The antibody Fv studied here covered a surface of a bacterial cupin domain-containing protein formed by several strands and their neighbouring loops, with glutamates set among nonpolar and hydroxyl-bearing side chains. All structures and binding effects came from computer models and were not measured.

Target: MALFTAPRIEHGPSVTLEDAVMQLLPETGSVEVQRDTPRREHPTHTHPTDEILFIVKGSITFFAEGIEETCHSGGRLYLPKSTPHSSIAGDEGCLYIIALR

Starting design: VH: EVQLQESGPSLVKPSQTLSLTCSVTGDSIKYRTVSWIRKFPGNKLEYMGYISGDDYTKYHPSLKSRISITRDTSKNQYYLQLNSVTTEDTATYYCARKALQYWGQGTSVTVSS VL: DIVLTQSPATLSVTPGDSVSLSCRASQSVQNLLHWYQQKSHESPRLLIKYASTLLSGIPSRFSGSGSGTDFTLSINSVETEDFGMYFCQQADSNPKTFGGGTKLEIK

Here is the predicted structure of the unmutated complex.
């Protein structure tokens, strides 16, 4: 799928958690809502599936293959499966949705 | 094409402050992270630290008391300040981005009386 | 700090030779180990990321292998433009650290 050839971030306007969930919810299944406390770090790891991460509140700086970029509220990260990545939440933490694809 | 270019003085006296600029063309630095790295005589490389797109900084522990990394997004520039330099700070200084994939050309700094 | 020990310090070869450069970490860095080339008066150039992934535009004669603590950069049939310094760098733990380098020089 062209969406998941490399990790990338698209920036956009903030939306409510409700709207973001409805936008990302699969026809059947679920999404995960995750909250990171201020400056919470996730060490380098991978996932077996393609993912979209959508930032609802706060920010997160994402470190992966060829990107080191800060994603703010309203931004979304397209993360290909098996991509090594780490992250650090911003000073106000980060509330985000993880949608498997 | 994105380019990074370091600039600043080539000679600094001991105890003074070293101030360097990394100018970025071809891309906005608004959301980006930039790292500073230096190469000592004898080819030893040291990762000095970074500044992220939310202005968060992380520094090498040995430099933390005297280093400052800042940026000005309106000028599309990053800045390195290293206080109280000694001859051991003589090095070529680089800025780099995209997980150290893209490096500037480097600027050589000698610390000498 | 994670210490990366590169060997040999200097490797003298004739163009056409195949060579291997070693990088050993003081503790596991998983596959978060990168290789750089630096020629005289140039900036470092990333060759291989994550131990074995060759960057776009890097000749296929370069390859990388290893995980954990032992890593190898291989050059199959060295060409004249390959002479210079080679550094490994770990991205597993802060501070990020580099190896001391291997100089690849013409015999």
């Amino acid at each position: 799928m062209a969406l998941f050839t490399a990790p990338r971030i698209e920036h956009g306007p903030s939306v409510t958690l409700e709207d973001a969930v409805m936008q990302l919810l699969p026809e059947t299944g679920s999404v995960e809502v995750q909250r990171d406390t201020p400056r919470r770090e996730h060490p380098t790891h991978t996932h077996p599936t393609d993912e979209i991460l959508f930032i609802v509140k706060g920010s997160i700086t994402f470190f992966a293959e060829g990107i080191e970029e800060t994603c703010h509220s309203g931004g979304r990260l397209y993360l290909p499966k098996s991509t090594p990545h780490s992250s650090i939440a911003g000073d106000e933490g980060c509330l985000y949705i993880i949608a498997l694809r | 094409e994105v380019q990074l270019q370091e600039s600043g003085p080539s000679l600094v006296k001991p105890s003074q402050t070293l101030s360097l600029t990394c100018s970025v063309t071809g891309d906005s630095i608004k959301y980006r992270t930039v790292s500073w790295i230096r190469k000592f005589p004898g080819n030893k490389l040291e990762y000095m630290g970074y500044i992220s797109g939310d202005d968060y900084t992380k520094y090498h522990p040995s430099l933390k008391s005297r280093i400052s990394i800042t940026r000005d997004t309106s000028k599309n520039q990053y800045y390195l300040q290293l206080n109280s330099v000694t001859t051991e700070d003589t090095a070529t200084y680089y800025c780099a981005r995209k997980a150290l994939q893209y490096w500037g050309q480097g600027t050589s700094v000698t610390v000498s009386s | 700090d994670i210490v990366l020990t590169q060997s040999p310090a200097t490797l003298s070869v004739t163009p056409g030779d195949s060579v291997s450069l070693s990088c050993r970490a003081s503790q596991s860095v998983q596959n978060l180990l990168h290789w750089y080339q630096q020629k005289s008066h140039e900036s470092p150039r990333l060759l291989i990321k994550y131990a074995s992934t060759l960057l776009s535009g890097i000749p296929s004669r370069f390859s990388g292998s290893g995980s954990g603590t032992d890593f190898t950069l291989s050059i199959n049939s060295v060409e004249t433009e390959d002479f210079g310094m080679y550094f490994c760098q770990q991205a597993d733990s802060n501070p990020k650290t580099f190896g001391g380098g291997t100089k690849l020089e013409i015999k």

Binder residues are marked HC (heavy chain) or LC (light chain), and unmarked residues are the target's. Numbering is sequential along each chain.

## Variant 1

The substitutions were HC p.Thr33Val + HC p.Ser52Thr + LC p.Asp92Tyr. HC Thr33 (CDR-H1) had hydrogen-bonded to the Glu68 backbone, HC Ser52 (CDR-H2) had grazed Thr61 and Thr70, and LC Asp92 (CDR-L3) had no stable partner.

Following these changes, the target was predicted to be bound better than by the starting design, and all three were kept. HC Val33 lay against Phe63 and Glu68, HC Thr52 met Thr61, and LC Tyr92 rested on Thr44 with a backbone hydrogen bond. Closer packing probably helped, although no single substitution could be credited.

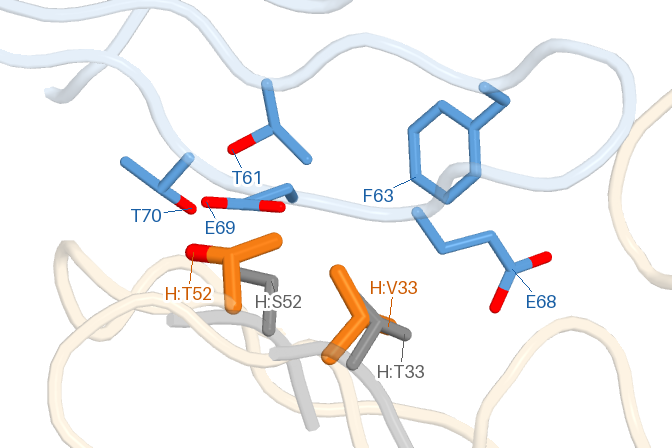
HC p.Thr33Val + HC p.Ser52Thr near Thr61, Phe63 and Glu68, with old side chains gray, new ones orange and target residues blue. Dashes in these pictures mark polar contacts in a single prediction; the description keeps to bonds found in a majority of the models.

## Variant 2

Next came HC p.Tyr31Phe + LC p.Tyr50Asn + LC p.Lys96Arg. HC Tyr31 (CDR-H1) had lain against His11, Glu69 and His72, its backbone bonded to Thr70. LC Tyr50 (CDR-L2) had touched Glu65, and LC Lys96 (CDR-L3) had formed a salt bridge with Glu68.

Introducing these was predicted to leave binding intact, and variant 1 stayed the best design so far. HC Phe31 reproduced the tyrosine's contacts, suggesting that the hydroxyl was dispensable. Both new LC residues made only glancing contact, and the contacts did not explain why this cost so little.

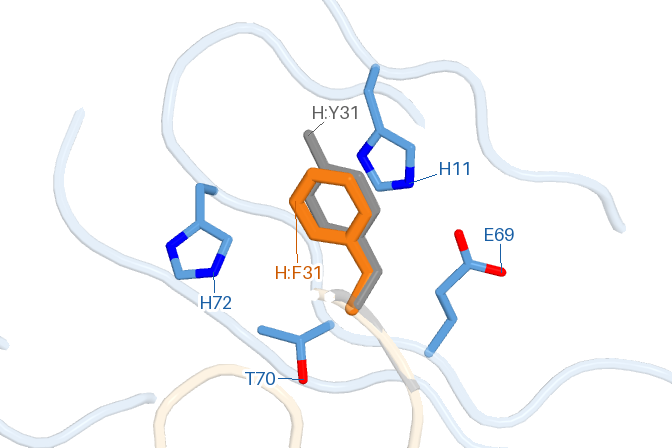
HC p.Tyr31Phe beside His11, Glu69, Thr70 and His72.

## Variant 3

This variant carried HC p.Ala99Gly + HC p.Gln101Arg + LC p.Asn94Lys. HC Ala99 (CDR-H3) had touched Glu68 and bonded to it through its backbone. HC Gln101 (CDR-H3) and LC Asn94 (CDR-L3) had no lasting contacts.

For this variant, expected binding was stronger than variant 1's, making it the best design so far. HC Gly99 kept the backbone bond, HC Arg101 paired with Glu65, and LC Lys94 hydrogen-bonded to Ser86. Added positive charge plausibly suited this acidic surface.

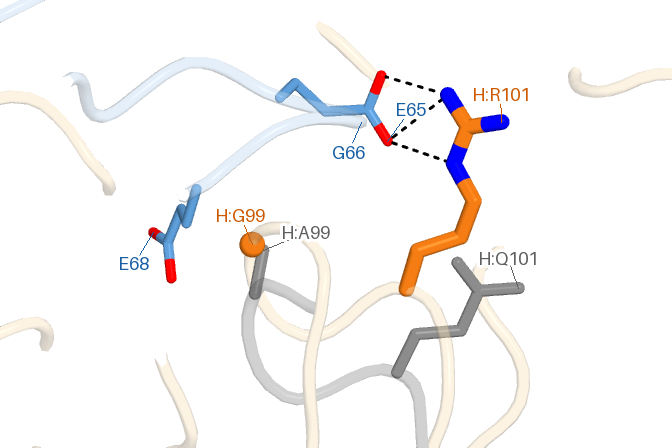
HC p.Ala99Gly + HC p.Gln101Arg near Glu65, Gly66 and Glu68.

## Variant 4

HC p.Arg32Leu + HC p.Gly99Tyr + LC p.Lys49Leu were made together. HC Arg32 (CDR-H1) had formed a salt bridge with Glu69, and framework residue LC Lys49 one with Glu65. HC Gly99 had bonded to Glu68.

Judged against variant 3, the modelled hold was looser, and the set was dropped. Neither leucine could form a salt bridge, and the HC Arg101 pairing with Glu65 also disappeared. HC Tyr99 reached Gly66, but this apparently did not repay three lost charge pairs.

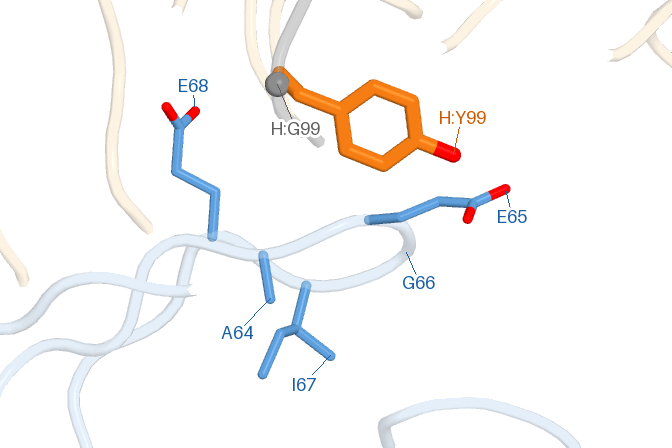
HC p.Gly99Tyr beside the target stretch from Ala64 to Glu68.

## Variant 5

The set was HC p.Lys30Thr + HC p.Lys98Glu + LC p.Ala91Ser. HC Lys30 (CDR-H1) had no regular partner, HC Lys98 (CDR-H3) had touched Gly66 with a bond between backbones, and LC Ala91 (CDR-L3) had brushed Thr44.

The computed effect was neutral for binding, so variant 3 stood. HC Glu98 still touched Gly66, without the bond, and the other two sites were much as before. None of the replaced residues had been in a salt bridge, which may explain the tolerance, although two bridges lapsed elsewhere.

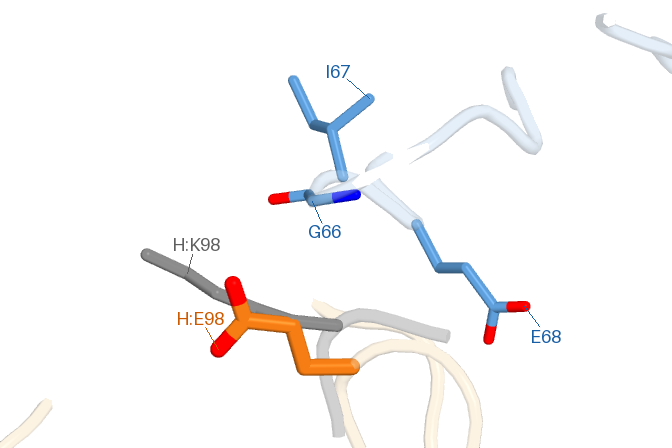
HC p.Lys98Glu near Gly66, Ile67 and Glu68.

## Variant 6

Here the substitutions were HC p.Gly53Asp + HC p.Asp54Glu + LC p.Lys96Ile. In CDR-H2, the HC Gly53 backbone had bonded to Thr70, while HC Asp54 had paired with Arg39, hydrogen-bonded to Ser59 and touched Thr70. LC Lys96 had paired with Glu68.

Relative to variant 3, these conferred greatly diminished predicted binding and were discarded. The model could not place the antibody reliably, so no new contacts could be read. Crowding of the CDR-H2 turn and removal of the lysine's charge were both possible causes.

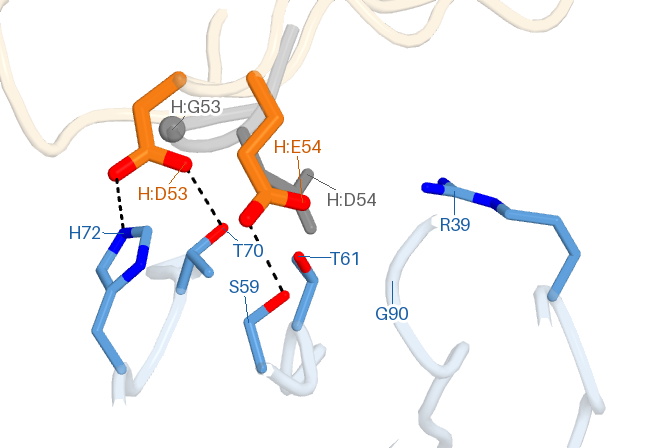
HC p.Gly53Asp + HC p.Asp54Glu near Arg39, Ser59, Thr61 and Thr70.

## Variant 7

This variant combined HC p.Tyr50Gln + HC p.Asp54Ser + LC p.Tyr50Phe. HC Tyr50 (CDR-H2) had rested on Phe63, and HC Asp54 had engaged Arg39, Ser59 and Thr70. LC Tyr50 had touched Glu65 and Pro84 and bonded to the Glu65 backbone.

Following these substitutions, the target was predicted to be bound far worse than by variant 3, which was retained. HC Gln50 still met Phe63, but HC Ser54 only skimmed its neighbours, and LC Phe50 kept just the Glu65 packing. Lost polar bonds on both chains probably contributed.

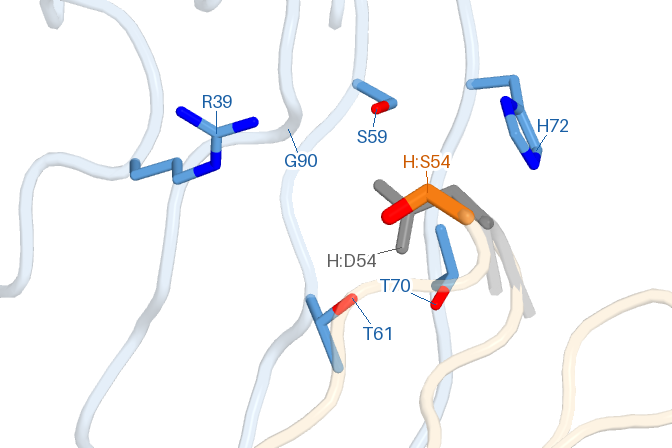
HC p.Asp54Ser near Arg39, Ser59, Thr61 and Thr70.

## Variant 8

The changes were HC p.Tyr31Asn + LC p.Leu32Tyr + LC p.Ala91Thr. HC Tyr31 had covered His11, Glu69 and His72, LC Leu32 (CDR-L1) had sat against Pro84, and LC Ala91 had grazed Thr44.

Introducing them was predicted to lower binding, and they were not kept. HC Asn31 hydrogen-bonded to both histidines, LC Tyr32 met Thr44 instead of Pro84, and LC Thr91 had no stable contact. Nearby LC bonds to Glu65 and Ser86 vanished, suggesting that the larger residues disturbed that chain's seating.

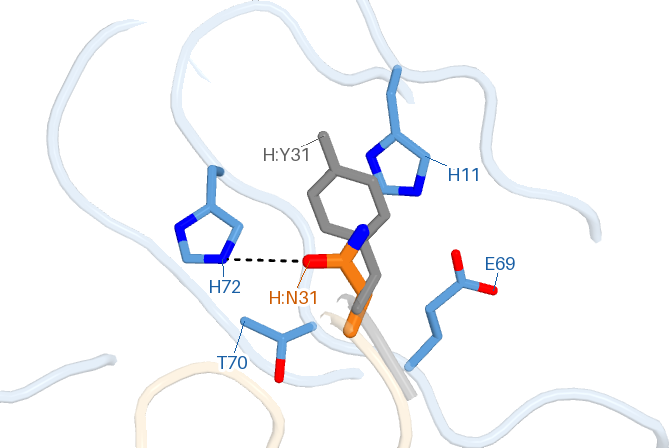
HC p.Tyr31Asn beside His11, Glu69, Thr70 and His72.

## Variant 9

LC p.Leu32Trp + LC p.Lys49Leu + LC p.Ala91Val replaced residues that had, respectively, touched Pro84, paired with Glu65 and brushed Thr44.

For this variant, expected binding was weaker than that of variant 3, which remained the best design so far. LC Trp32 spanned Thr44 and Pro84, while LC Val91 added little. LC Leu49 touched Glu65 without a salt bridge, and the same two hydrogen bonds disappeared as in variant 8. Extra nonpolar bulk seemed a poor exchange for these interactions.

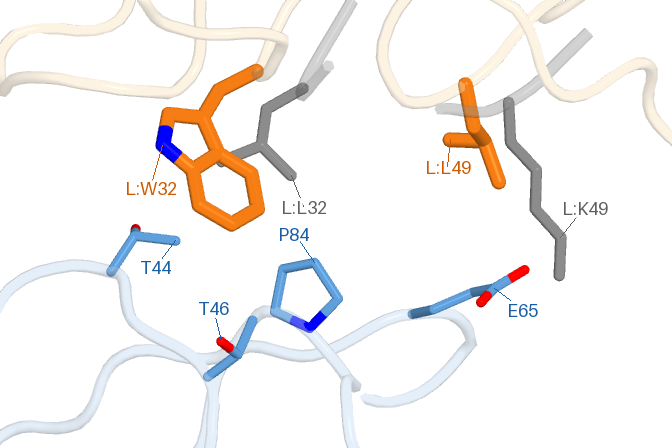
LC p.Leu32Trp + LC p.Lys49Leu near Thr44, Thr46, Glu65 and Pro84.

## Variant 10

This set was HC p.Tyr31Asn + HC p.Lys58Arg + HC p.Lys98Arg. HC Tyr31 had lain against the histidines and Glu69, HC Lys58 (CDR-H2) had paired with Glu41, and HC Lys98 had met Gly66.

Judged against variant 3, the modelled hold was neither firmer nor looser, and nothing was carried forward. Both arginines kept the lysines' partners, and HC Asn31 again bonded to the histidines. Its tolerance here pointed to the LC substitutions as the likelier problem in variant 8.

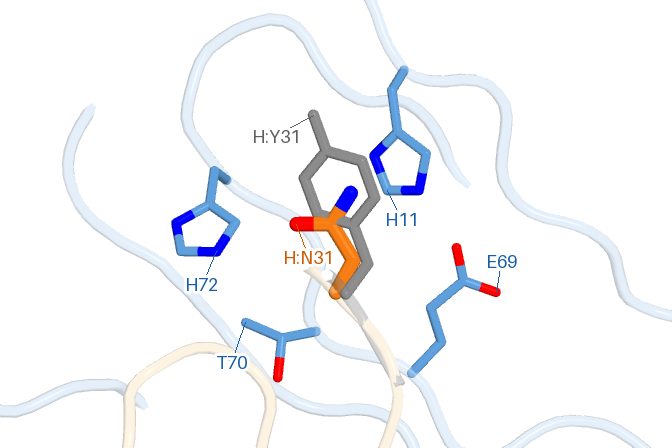
HC p.Tyr31Asn with His11, Glu69, Thr70 and His72.

## Variant 11

Next were HC p.Tyr31His + HC p.Lys98Gly + LC p.Lys94Phe. HC Tyr31 and HC Lys98 had made backbone bonds to Thr70 and Gly66, respectively, and LC Lys94 had bonded to Ser86.

The computed effect was neutral for binding, leaving variant 3 in place. HC His31 retained the ring contacts and added a hydrogen bond to His72. Both backbone bonds survived, even with glycine at HC 98. LC Phe94 found no steady partner, so the Ser86 bond appeared expendable or compensated.

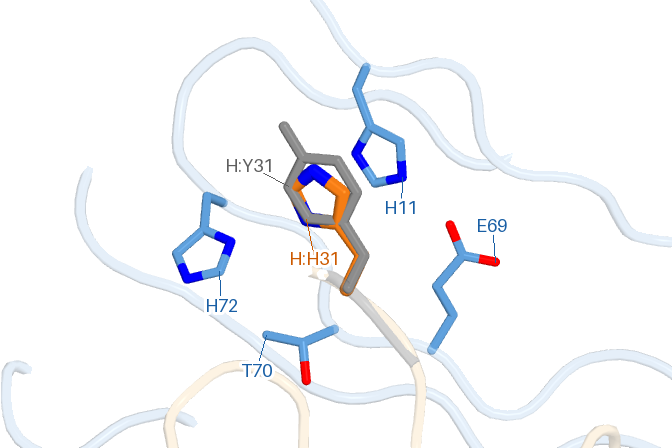
HC p.Tyr31His beside His11, Glu69, Thr70 and His72.

## Variant 12

The variant carried HC p.Tyr31Ser + LC p.Lys49Glu + LC p.Tyr92Thr. HC Tyr31 had reached both histidines, LC Lys49 had paired with Glu65, and the LC Tyr92 backbone had bonded to Thr44.

Compared with variant 3, these conferred diminished predicted binding and were set aside. HC Ser31 bonded to Glu69 but missed the histidines, and LC Thr92 lost Thr44. LC Glu49 put a negative charge beside Glu65, which also lost its bonds to HC Arg101 and LC Tyr50. Repulsion was a likely contributor.

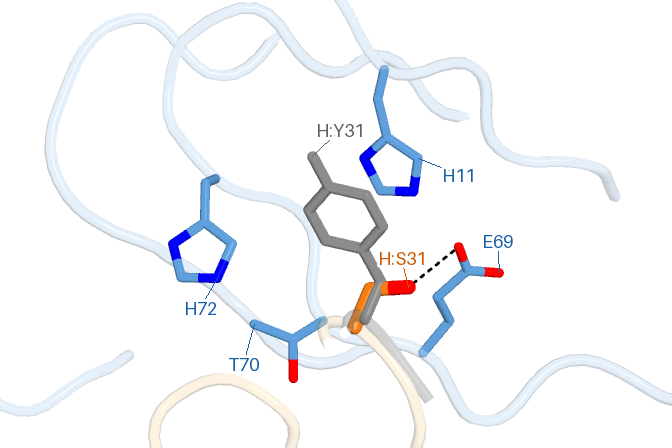
HC p.Tyr31Ser beside His11, Glu69, Thr70 and His72.

## Variant 13

HC p.Tyr31Thr + HC p.Val33Lys + HC p.Gly99Lys altered three residues whose backbones had bonded to the target, the first to Thr70 and the others to Glu68. HC Val33 had also nestled against Phe63.

Following these changes, the target was predicted to be bound far worse than by variant 3, and they were dropped. No trustworthy binding arrangement emerged. Despite the acidic surroundings, two long lysines may not have fitted where the backbones approached so closely.

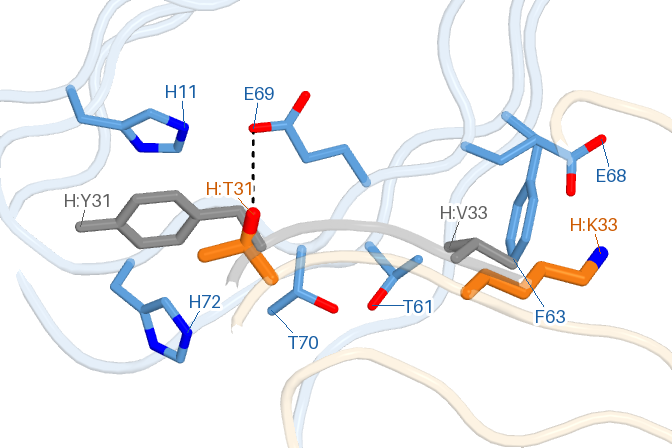
HC p.Tyr31Thr + HC p.Val33Lys near His11, Phe63, Glu68 and His72.

## Variant 14

The substitutions were HC p.Tyr31Arg + HC p.Lys98Gln + HC p.Arg101Tyr. The old residues had, respectively, covered the histidines and Glu69, touched Gly66 and paired with Glu65.

Introducing them was predicted to leave binding intact, so variant 3 stayed. HC Arg31 bonded to His11 and kept the Thr70 backbone bond. HC Gln98 made only light contact, and HC Tyr101 none that persisted. The lost salt bridge may have mattered little because LC Lys49 still paired with Glu65.

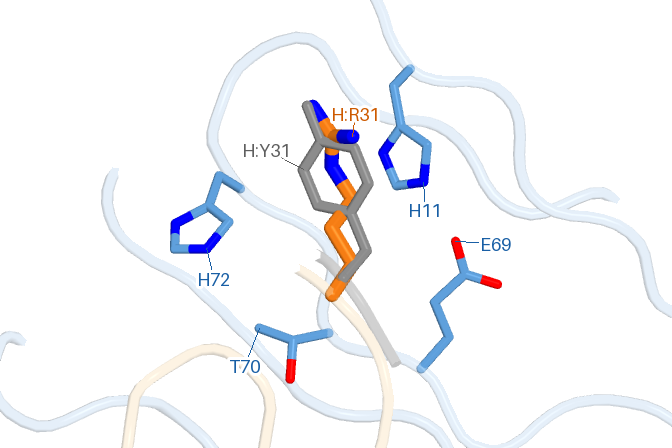
HC p.Tyr31Arg beside His11, Glu69, Thr70 and His72.

## Variant 15

This variant combined HC p.Tyr50Phe + HC p.Tyr56Ile + LC p.Tyr50Arg. HC Tyr50 had rested on Phe63, and HC Tyr56 (CDR-H2) on Arg39 and Ile88. LC Tyr50 had touched Pro84 and bonded to the Glu65 backbone.

For this variant, expected binding was stronger than variant 3's, and all three were kept. HC Phe50 contacted both Phe63 and Ile88, HC Ile56 met Arg39, Gly90 and Asp91, and LC Arg50 took over from HC Arg101 in pairing with Glu65. HC Asp54 exchanged its Arg39 salt bridge for a hydrogen bond to Thr61. Broader nonpolar packing and a well-placed charge probably helped, though their shares were unresolved.

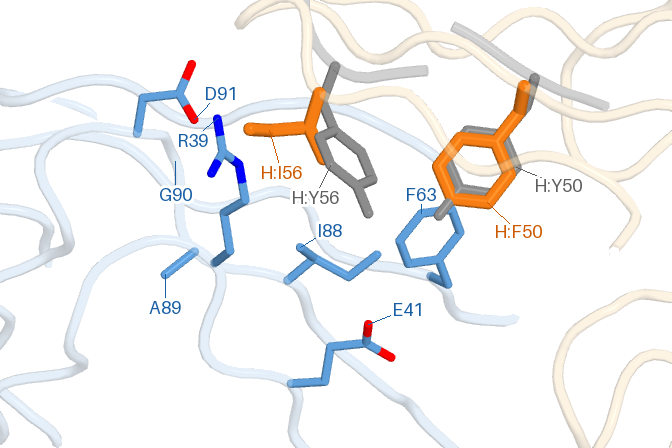
HC p.Tyr50Phe + HC p.Tyr56Ile near Arg39, Phe63, Ile88, Gly90 and Asp91.

## What the predictions favored

Variant 15 was the best overall, combining the substitutions of variants 1, 3 and 15. Its interface was modelled with confidence, and its predicted binding was far better than the starting design's.

Final design: VH: EVQLQESGPSLVKPSQTLSLTCSVTGDSIKYRVVSWIRKFPGNKLEYMGFITGDDITKYHPSLKSRISITRDTSKNQYYLQLNSVTTEDTATYYCARKGLRYWGQGTSVTVSS VL: DIVLTQSPATLSVTPGDSVSLSCRASQSVQNLLHWYQQKSHESPRLLIKRASTLLSGIPSRFSGSGSGTDFTLSINSVETEDFGMYFCQQAYSKPKTFGGGTKLEIK

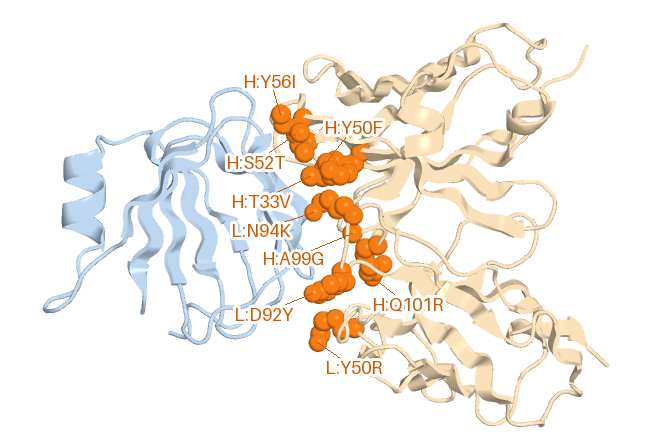
The whole final complex, with the target pale blue, the binder pale orange and side chains that differ from the start as orange spheres.

The predictions favored close backbone contact along the Glu68–Thr70 strand, through HC 31, 33, 53 and 99, with valine at HC 33 and glycine at HC 53 and 99. Nonpolar HC Val33 and HC Phe50 suited the Phe63 and Ile88 patch, flanked by HC Thr52 and HC Ile56. HC Asp54 supplied hydrogen bonds to Ser59 and Thr61, while LC Leu32 and LC Tyr92 covered Pro84 and Thr44.

They also favored a positive partner for each of four glutamates: HC Lys58 for Glu41, LC Lys49 and LC Arg50 for Glu65, LC Lys96 for Glu68, and HC Arg32 for Glu69. HC 31 and HC 98 accepted varied side chains.

Changes to avoid, each seen only in combination, were removing or reversing the charge at LC 49, replacing HC Asp54, putting large rings at LC 32, and adding bulk at HC 33, 53 or 99.